The target is a PadR-family transcription regulator from Peptococcaceae: MCKGKSEHTNEGSASVPLEKLTQPGILLLLVKDKSHGYELIQKLNQVEYIDGELEAATVYRTLRRMEQDGLIESRWEHGEFGPARRQYEITDYGRETLKHWAGGLKSRMKQIETFLENYYGLMD

The starting binder is a nanobody: QVQLQESGGGLVQPGGSLRLSCAASGRIFSNDLMSWFRQAPGKEREFVAVARVDSDRKFYADSVQGRFTVSRDDAKNTVYLQMNSLKPEDTAVYYCAILRLNLFSFSQTYWGQGTQVTVSS

Here is the predicted structure of the unmutated complex.
Amino acid sequence: MCKGKSEHTNEGSASVPLEKLTQPGILLLLVKDKSHGYELIQKLNQVEYIDGELEAATVYRTLRRMEQDGLIESRWEHGEFGPARRQYEITDYGRETLKHWAGGLKSRMKQIETFLENYYGLMD
Amino acid sequence: QVQLQESGGGLVQPGGSLRLSCAASGRIFSNDLMSWFRQAPGKEREFVAVARVDSDRKFYADSVQGRFTVSRDDAKNTVYLQMNSLKPEDTAVYYCAILRLNLFSFSQTYWGQGTQVTVSS
Repeated sequence: MCKGKSEHTNEGSASVPLEKLTQPGILLLLVKDKSHGYELIQKLNQVEYIDGELEAATVYRTLRRMEQDGLIESRWEHGEFGPARRQYEITDYGRETLKHWAGGLKSRMKQIETFLENYYGLMD
Repeated sequence: QVQLQESGGGLVQPGGSLRLSCAASGRIFSNDLMSWFRQAPGKEREFVAVARVDSDRKFYADSVQGRFTVSRDDAKNTVYLQMNSLKPEDTAVYYCAILRLNLFSFSQTYWGQGTQVTVSS
């Protein structure tokens, strides 16, 4: 089934860098509703699976790249008396990509669980 | 690092068929998504079809569902797009793409150069 071994063996890192989960995090937030960039930054900084705080510049750079990759779309939304703001929406390709991403995370979670079971089983 | 080369574009009459090929150089990972996009003049690039490397899962844009089929030949590191019942609105430059998902690093999309498909009488 799963062909064996990860090439990434035991590097000793204790955490996942925030930028690594930003893309799937953005897609997940947009599944429910379209959103402006500032709202996404606030929501991303509140989720428990992202440690620390994301800089606004990093999030906006990520949104631009995701749009170029076809994962999201944006349009300017004009307020009557305020500045225009970009509103973002997930695409059908983005939804399919998120599904694939979630599957990868689920598979990795099972691998981690197996490792920990083996470790704690030996330490009894 | 992967480079993509599309071929098979051309001029075809409405109702006709074409088969596009995309040869990938370099390693293809099991977590890659292999996709086709297209861009008509004056329009934004749009999604057409995607195939997973690790399964037979395929997904199509509504506008091409039932007419286009994506497939892979692992021995040749090649993905195909069989386009049937072509319509003038299918006229575009077609791009092959690989989205490499990375759970612990930044994900990356690799784009091909594109191949022109023109559907007209």

The site is mostly helical, taking in the target's Lys20 to Gln23, Arg65 to Leu71, and Asp92 to Arg108. Residues are numbered sequentially along each chain, not by an antibody scheme. All structures and binding changes here are computed predictions, not measurements. Each variant is built on and compared with the working design, the best one so far.

## Variant 1

Q: The binder's Arg52 hydrogen-bonds to target His100, while its Phe106 and Ser107 rest on target Arg65 and Trp101. True or false: R52F/F106D/S107A strengthens binding.

A: True, predicted binding improves, and this becomes the working design. Phe52 lies against target His100, Asp106 meets target Gln23, and the Ala107 backbone hydrogen-bonds to target Gln23 and Arg65. These bonds may anchor CDR3, though no substitution can be credited alone.

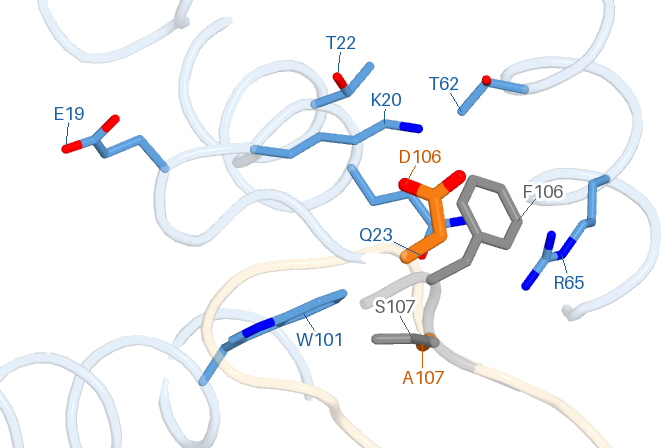
S107A and F106D near target Gln23, Arg65 and Trp101, with old side chains gray, new ones orange and target residues blue. In every panel, a dashed line is a polar contact in that particular model; the text counts only contacts that most of the models share.

## Variant 2

Q: The binder's Phe59 touches target Asp92 and Glu96, its Leu103 target Gly104, Leu105 and Arg108, and its Ala107 target Gln23, Arg65 and Trp101. After F59G/L103I/A107K, how well does it bind?

A: Probably far less well. No reliable pose is predicted, so contacts cannot say which substitution is responsible.

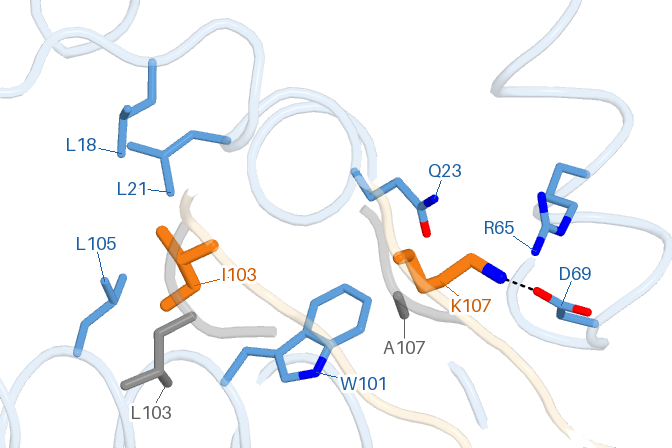
L103I and A107K near target Gln23, Arg65, Trp101 and Leu105.

## Variant 3

Q: The binder's Leu33 sits against target Thr97 and His100, and its Val50 against target Tyr93. Up, down or flat: how does L33W/V50K affect binding?

A: Sharply down in the prediction, with no dependable placement of the binder. A bulky ring or a buried charge may fit poorly against this helix.

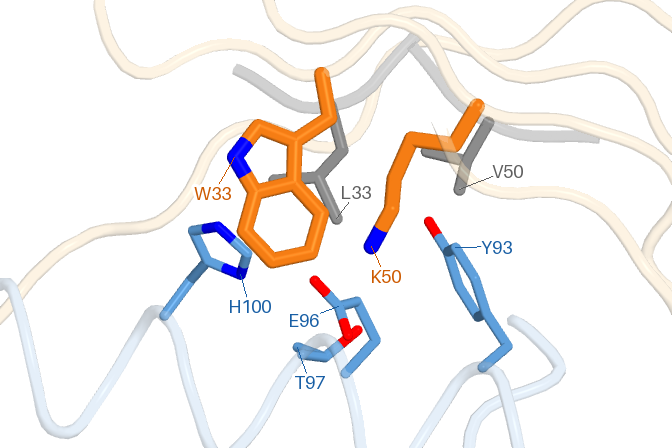
L33W and V50K near target Tyr93, Thr97 and His100.

## Variant 4

Q: The binder's Phe59 covers target Asp92 and Glu96, and its Asn102 makes a backbone hydrogen bond to target Trp101. Would F59Q/N102M impair recognition, or not?

A: Predicted recognition is greatly impaired. Met102 keeps the backbone bond, but Gln59 reaches only target Glu96. Losing the ring plausibly outweighs a new salt bridge between binder Asp106 and target Arg65.

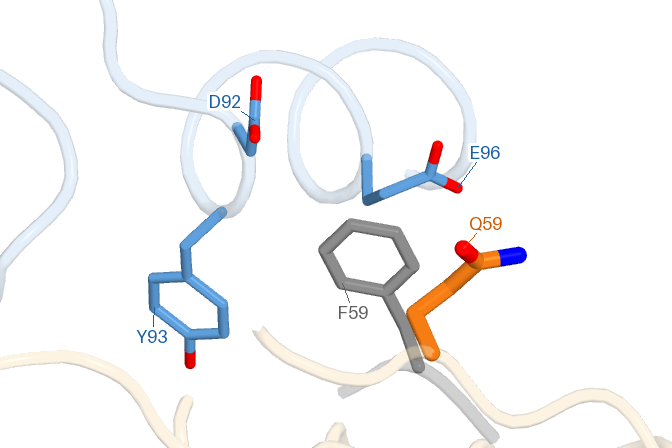
F59Q near target Asp92, Tyr93 and Glu96.

## Variant 5

Q: Leu103 in CDR3 contacts target Gly104, Leu105 and Arg108. How does L103F rate as a modification?

A: Neutral in the prediction, so leucine stays. Phe103 trades target Arg108 for Trp101, and binder Asp106 pairs with target Arg65. This patch seems to accept either hydrophobic side chain.

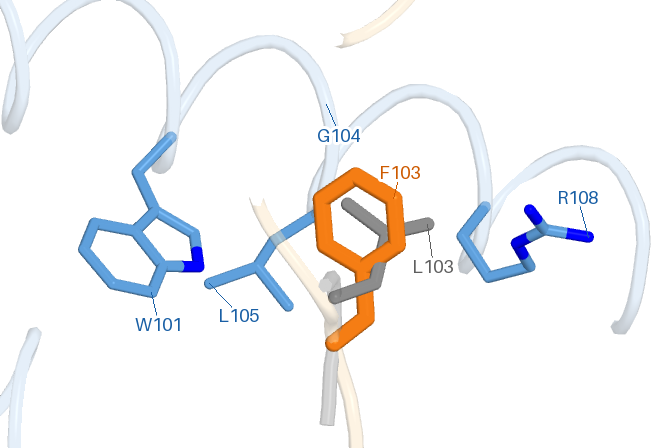
L103F near target Trp101, Gly104, Leu105 and Arg108.

## Variant 6

Q: Asn31 in CDR1 only grazes target His100. Is binding better after N31D, or not?

A: Not better; predicted binding is unchanged, and asparagine stays. Asp31 makes a backbone hydrogen bond to target His100, while binder Asn102 loses its bond to target Trp101, perhaps an even trade.

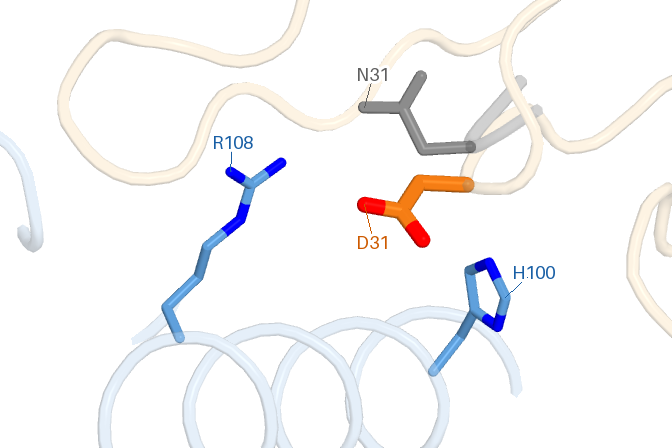
N31D near target His100 and Arg108.

## Variant 7

Q: The binder's Phe52 leans on target His100, and its Phe104 on target Leu105. True or false: F52V/F104L strengthens binding.

A: False; predicted binding weakens. Val52 hardly reaches target His100, and binder Leu104 touches target Val16 instead of Leu105. Both smaller side chains probably cover less of the helix.

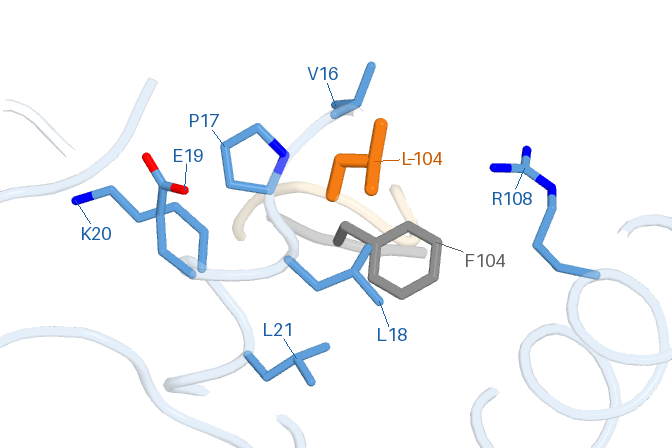
F104L near target Val16, Lys20 and Leu21.

## Variant 8

Q: Phe59 in CDR2 lies across target Asp92 and Glu96. After F59N, how well does the binder bind?

A: Far less well, by prediction. Asn59 holds no lasting contact. This isolates position 59: although its partners are acidic, a broad ring seems to suit them, probably by covering their carbon atoms. That may also help explain variants 2 and 4.

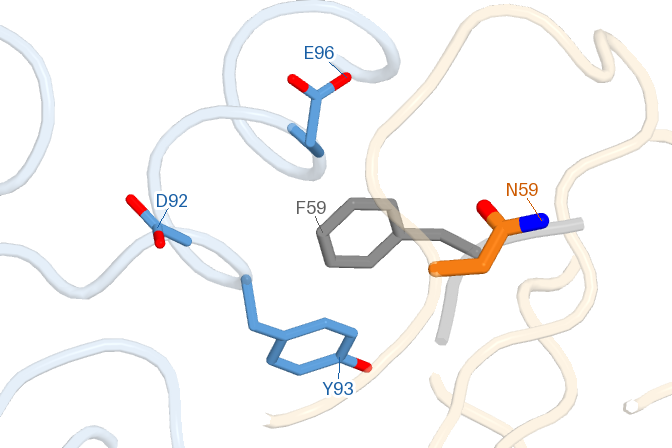
F59N near target Asp92, Tyr93 and Glu96.

## Variant 9

Q: Arg57 in CDR2 forms a salt bridge with target Glu96 but sits near target Lys99. Binder Ser105 bonds backbone to backbone with target Lys20. Up, down or flat for R57H/S105G?

A: Predicted binding goes up, and both substitutions join the working design. His57 hydrogen-bonds to target Glu96, and Gly105 keeps the backbone bond. Relief of charge repulsion or a more pliable loop could be responsible.

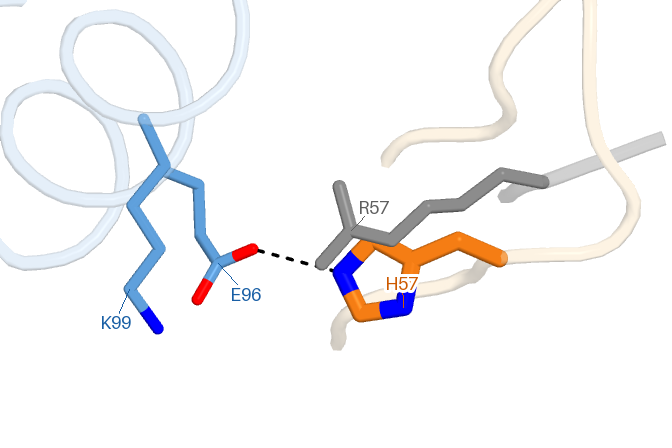
R57H near target Glu96 and Lys99.

## Variant 10

Q: The binder's Leu33 and Leu99 both touch target Thr97. Its Leu33 also meets target His100, which its Asp54 skims. Would L33Y/D54E/L99F impair recognition, or not?

A: Modelled recognition suffers badly. Tyr33 loses target Thr97, Glu54 stays peripheral, and Phe99 adds target Leu71 and Trp101. Binder Ser35 and Arg45 let go of target Tyr93 and Gln68, suggesting that the larger rings disturb the surrounding fit.

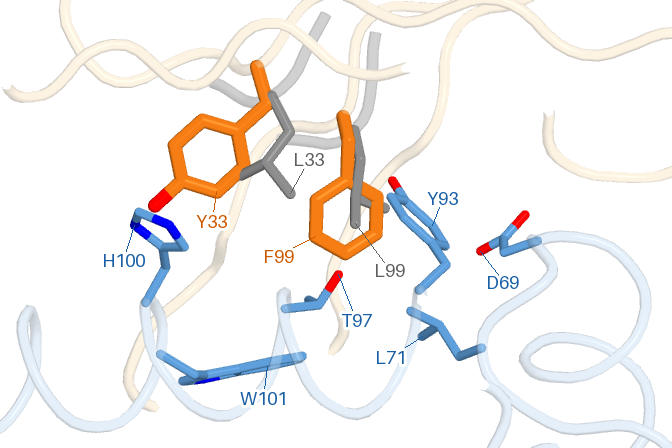
L99F and L33Y near target Leu71, Thr97, His100 and Trp101.

## Variant 11

Q: Gly105 in CDR3 shares a backbone hydrogen bond with target Lys20. How does G105L rate?

A: Harmful, the prediction suggests. The leucine reaches target Leu21 and Leu105, but the backbone bond disappears, and binder Leu101 and Leu103 lose target His100 and Gly104. Bulk here probably displaces the loop.

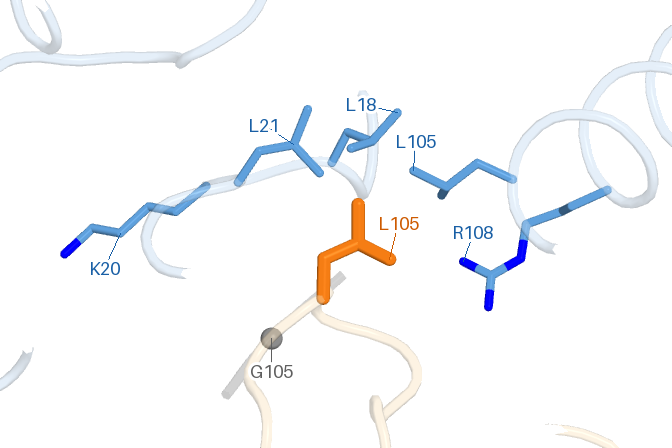
G105L near target Lys20, Leu21 and Leu105.

## Variant 12

Q: In CDR3, Leu99 rests on target Thr97, and Gln108 brushes target Arg65. Is binding better after L99K/Q108Y, or not?

A: It is predicted to be much worse. Lys99 forms a salt bridge with target Asp69 and touches target Leu71 and Trp101, while Tyr108 finds no steady partner. The binder shifts and sheds contacts elsewhere, which the new charge pair apparently cannot repay.

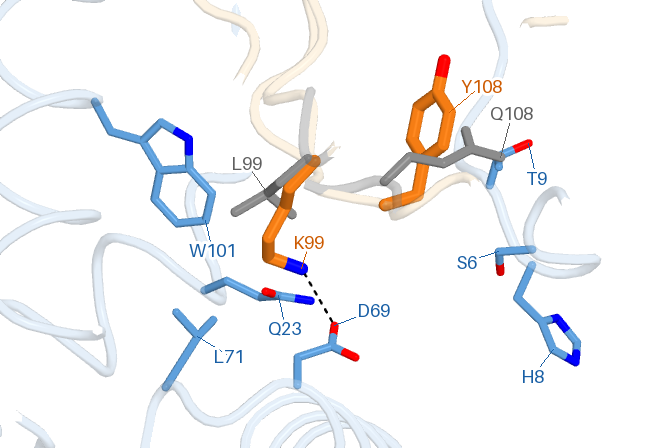
L99K and Q108Y near target Asp69, Leu71 and Trp101, with the old binder laid onto the new pose.

## Variant 13

Q: In the working design, Asn31 makes a backbone hydrogen bond to target His100. True or false: N31L strengthens binding.

A: True, predicted binding improves, and the substitution is kept. Leu31 retains the bond and also presses against target His100, while binder Leu33 gains target Tyr93. Nonpolar contact with the histidine ring likely supplies what aspartate does not.

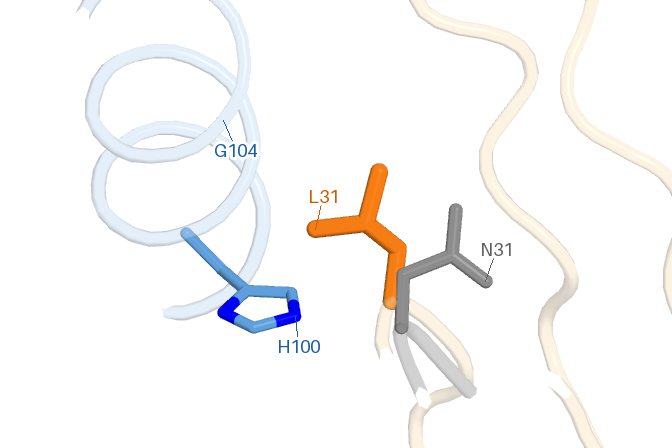
N31L near target His100 and Gly104.

## Variant 14

Q: Phe104 in CDR3 now contacts target Lys20 and Leu105. After F104L alone, how well does the binder bind?

A: Less well, by prediction. Leu104 only brushes target Val16 and Lys20. As variant 7 also suggests, hydrophobicity seems insufficient without the ring's reach.

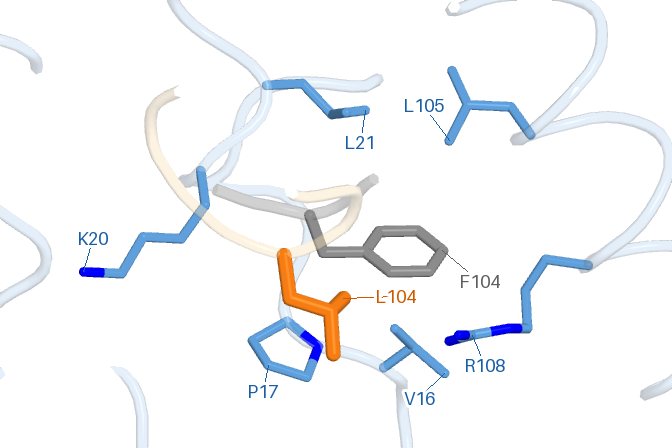
F104L near target Val16, Lys20 and Leu105.

## Variant 15

Q: His57 in CDR2 hydrogen-bonds to target Glu96. Up, down or flat for H57Y?

A: Predicted binding is flat, so histidine stays. Tyr57 keeps the bond and adds packing against the same glutamate. Either uncharged hydrogen-bond donor appears adequate.

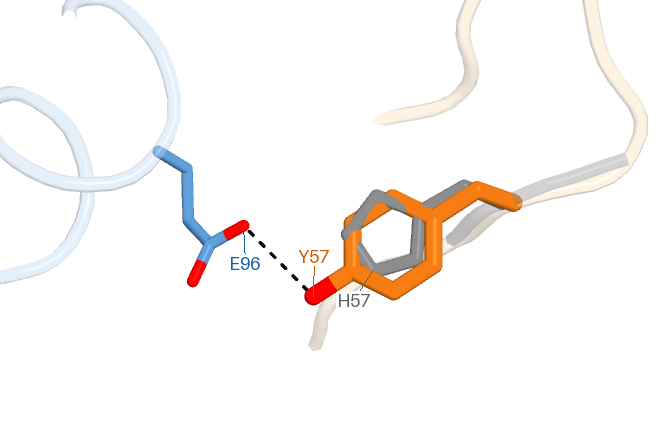
H57Y beside target Glu96.

## Variant 16

Q: The binder's Leu33 touches target Tyr93, Thr97 and His100, and its His57 bonds to target Glu96. Would L33G/H57Y impair recognition, or not?

A: Predicted recognition holds steady, and the working design is unchanged. Tyr57 behaves as before, while Gly33 makes no stable contact. The contacts do not explain why removing the leucine costs so little.

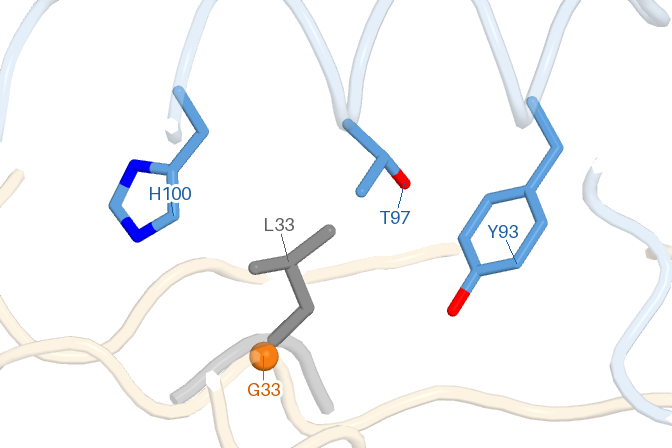
L33G near target Tyr93, Thr97 and His100.

## Variant 17

Q: The binder's Asp54 grazes target His100, and its Asp106 touches target Gln23 and forms a salt bridge with target Arg65. How does D54E/D106L rate?

A: Very harmful to predicted binding. Glu54 has no steady partner, and Leu106 touches only target Thr22, while other CDR3 contacts fall away. The lost salt bridge is a likely cause, though neither substitution is tested alone.

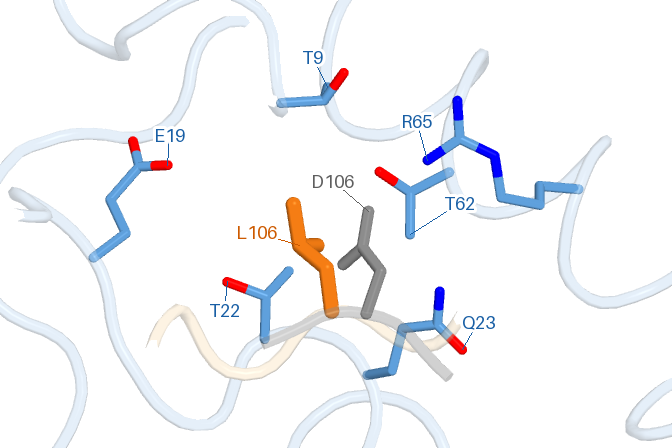
D106L near target Thr22, Gln23 and Arg65.

## The final design

The best design is variant 13, carrying N31L/R52F/R57H/S105G/F106D/S107A: QVQLQESGGGLVQPGGSLRLSCAASGRIFSLDLMSWFRQAPGKEREFVAVAFVDSDHKFYADSVQGRFTVSRDDAKNTVYLQMNSLKPEDTAVYYCAILRLNLFGDAQTYWGQGTQVTVSS

It is predicted to bind far better than the starting nanobody, with moderate confidence in the modelled interface.

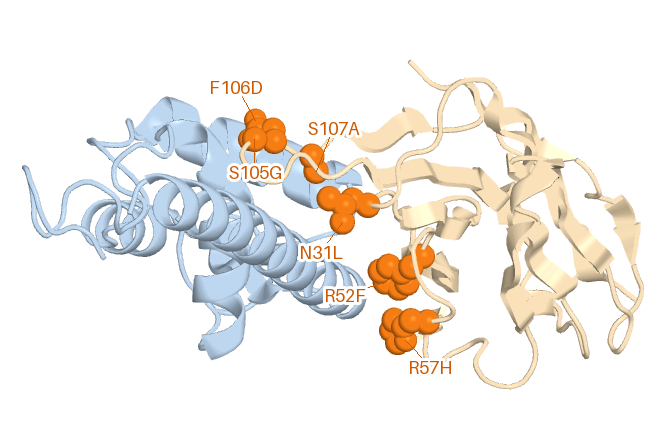
The final complex, with the target pale blue, the binder pale orange and side chains that differ from the start as orange spheres.

## What this target wants

The predictions favor nonpolar cover along the target helix from Asp92 to Arg108. Single substitutions give the clearest support: aromatic rings at binder positions 59 and 104, and leucine at 31 against target His100. Binder Phe52 also covers that histidine, while binder Phe37, Phe47 and Val50 surround target Tyr93. Binder position 103 accepts leucine or phenylalanine.

The polar preferences rest more on combined substitutions. The predictions favor histidine or tyrosine at binder position 57 for target Glu96, aspartate at 106 for target Arg65, and small residues at 105 and 107, whose backbones bond to target Lys20, Gln23 and Arg65.

They disfavor shrinking the binder's rings at 59 or 104 and placing leucine at 105. Variants with large rings at binder position 33, lysine at 50, or phenylalanine or lysine at 99 also fare poorly, though none of these is isolated. New contacts seem to be worth little when they unsettle the existing fit.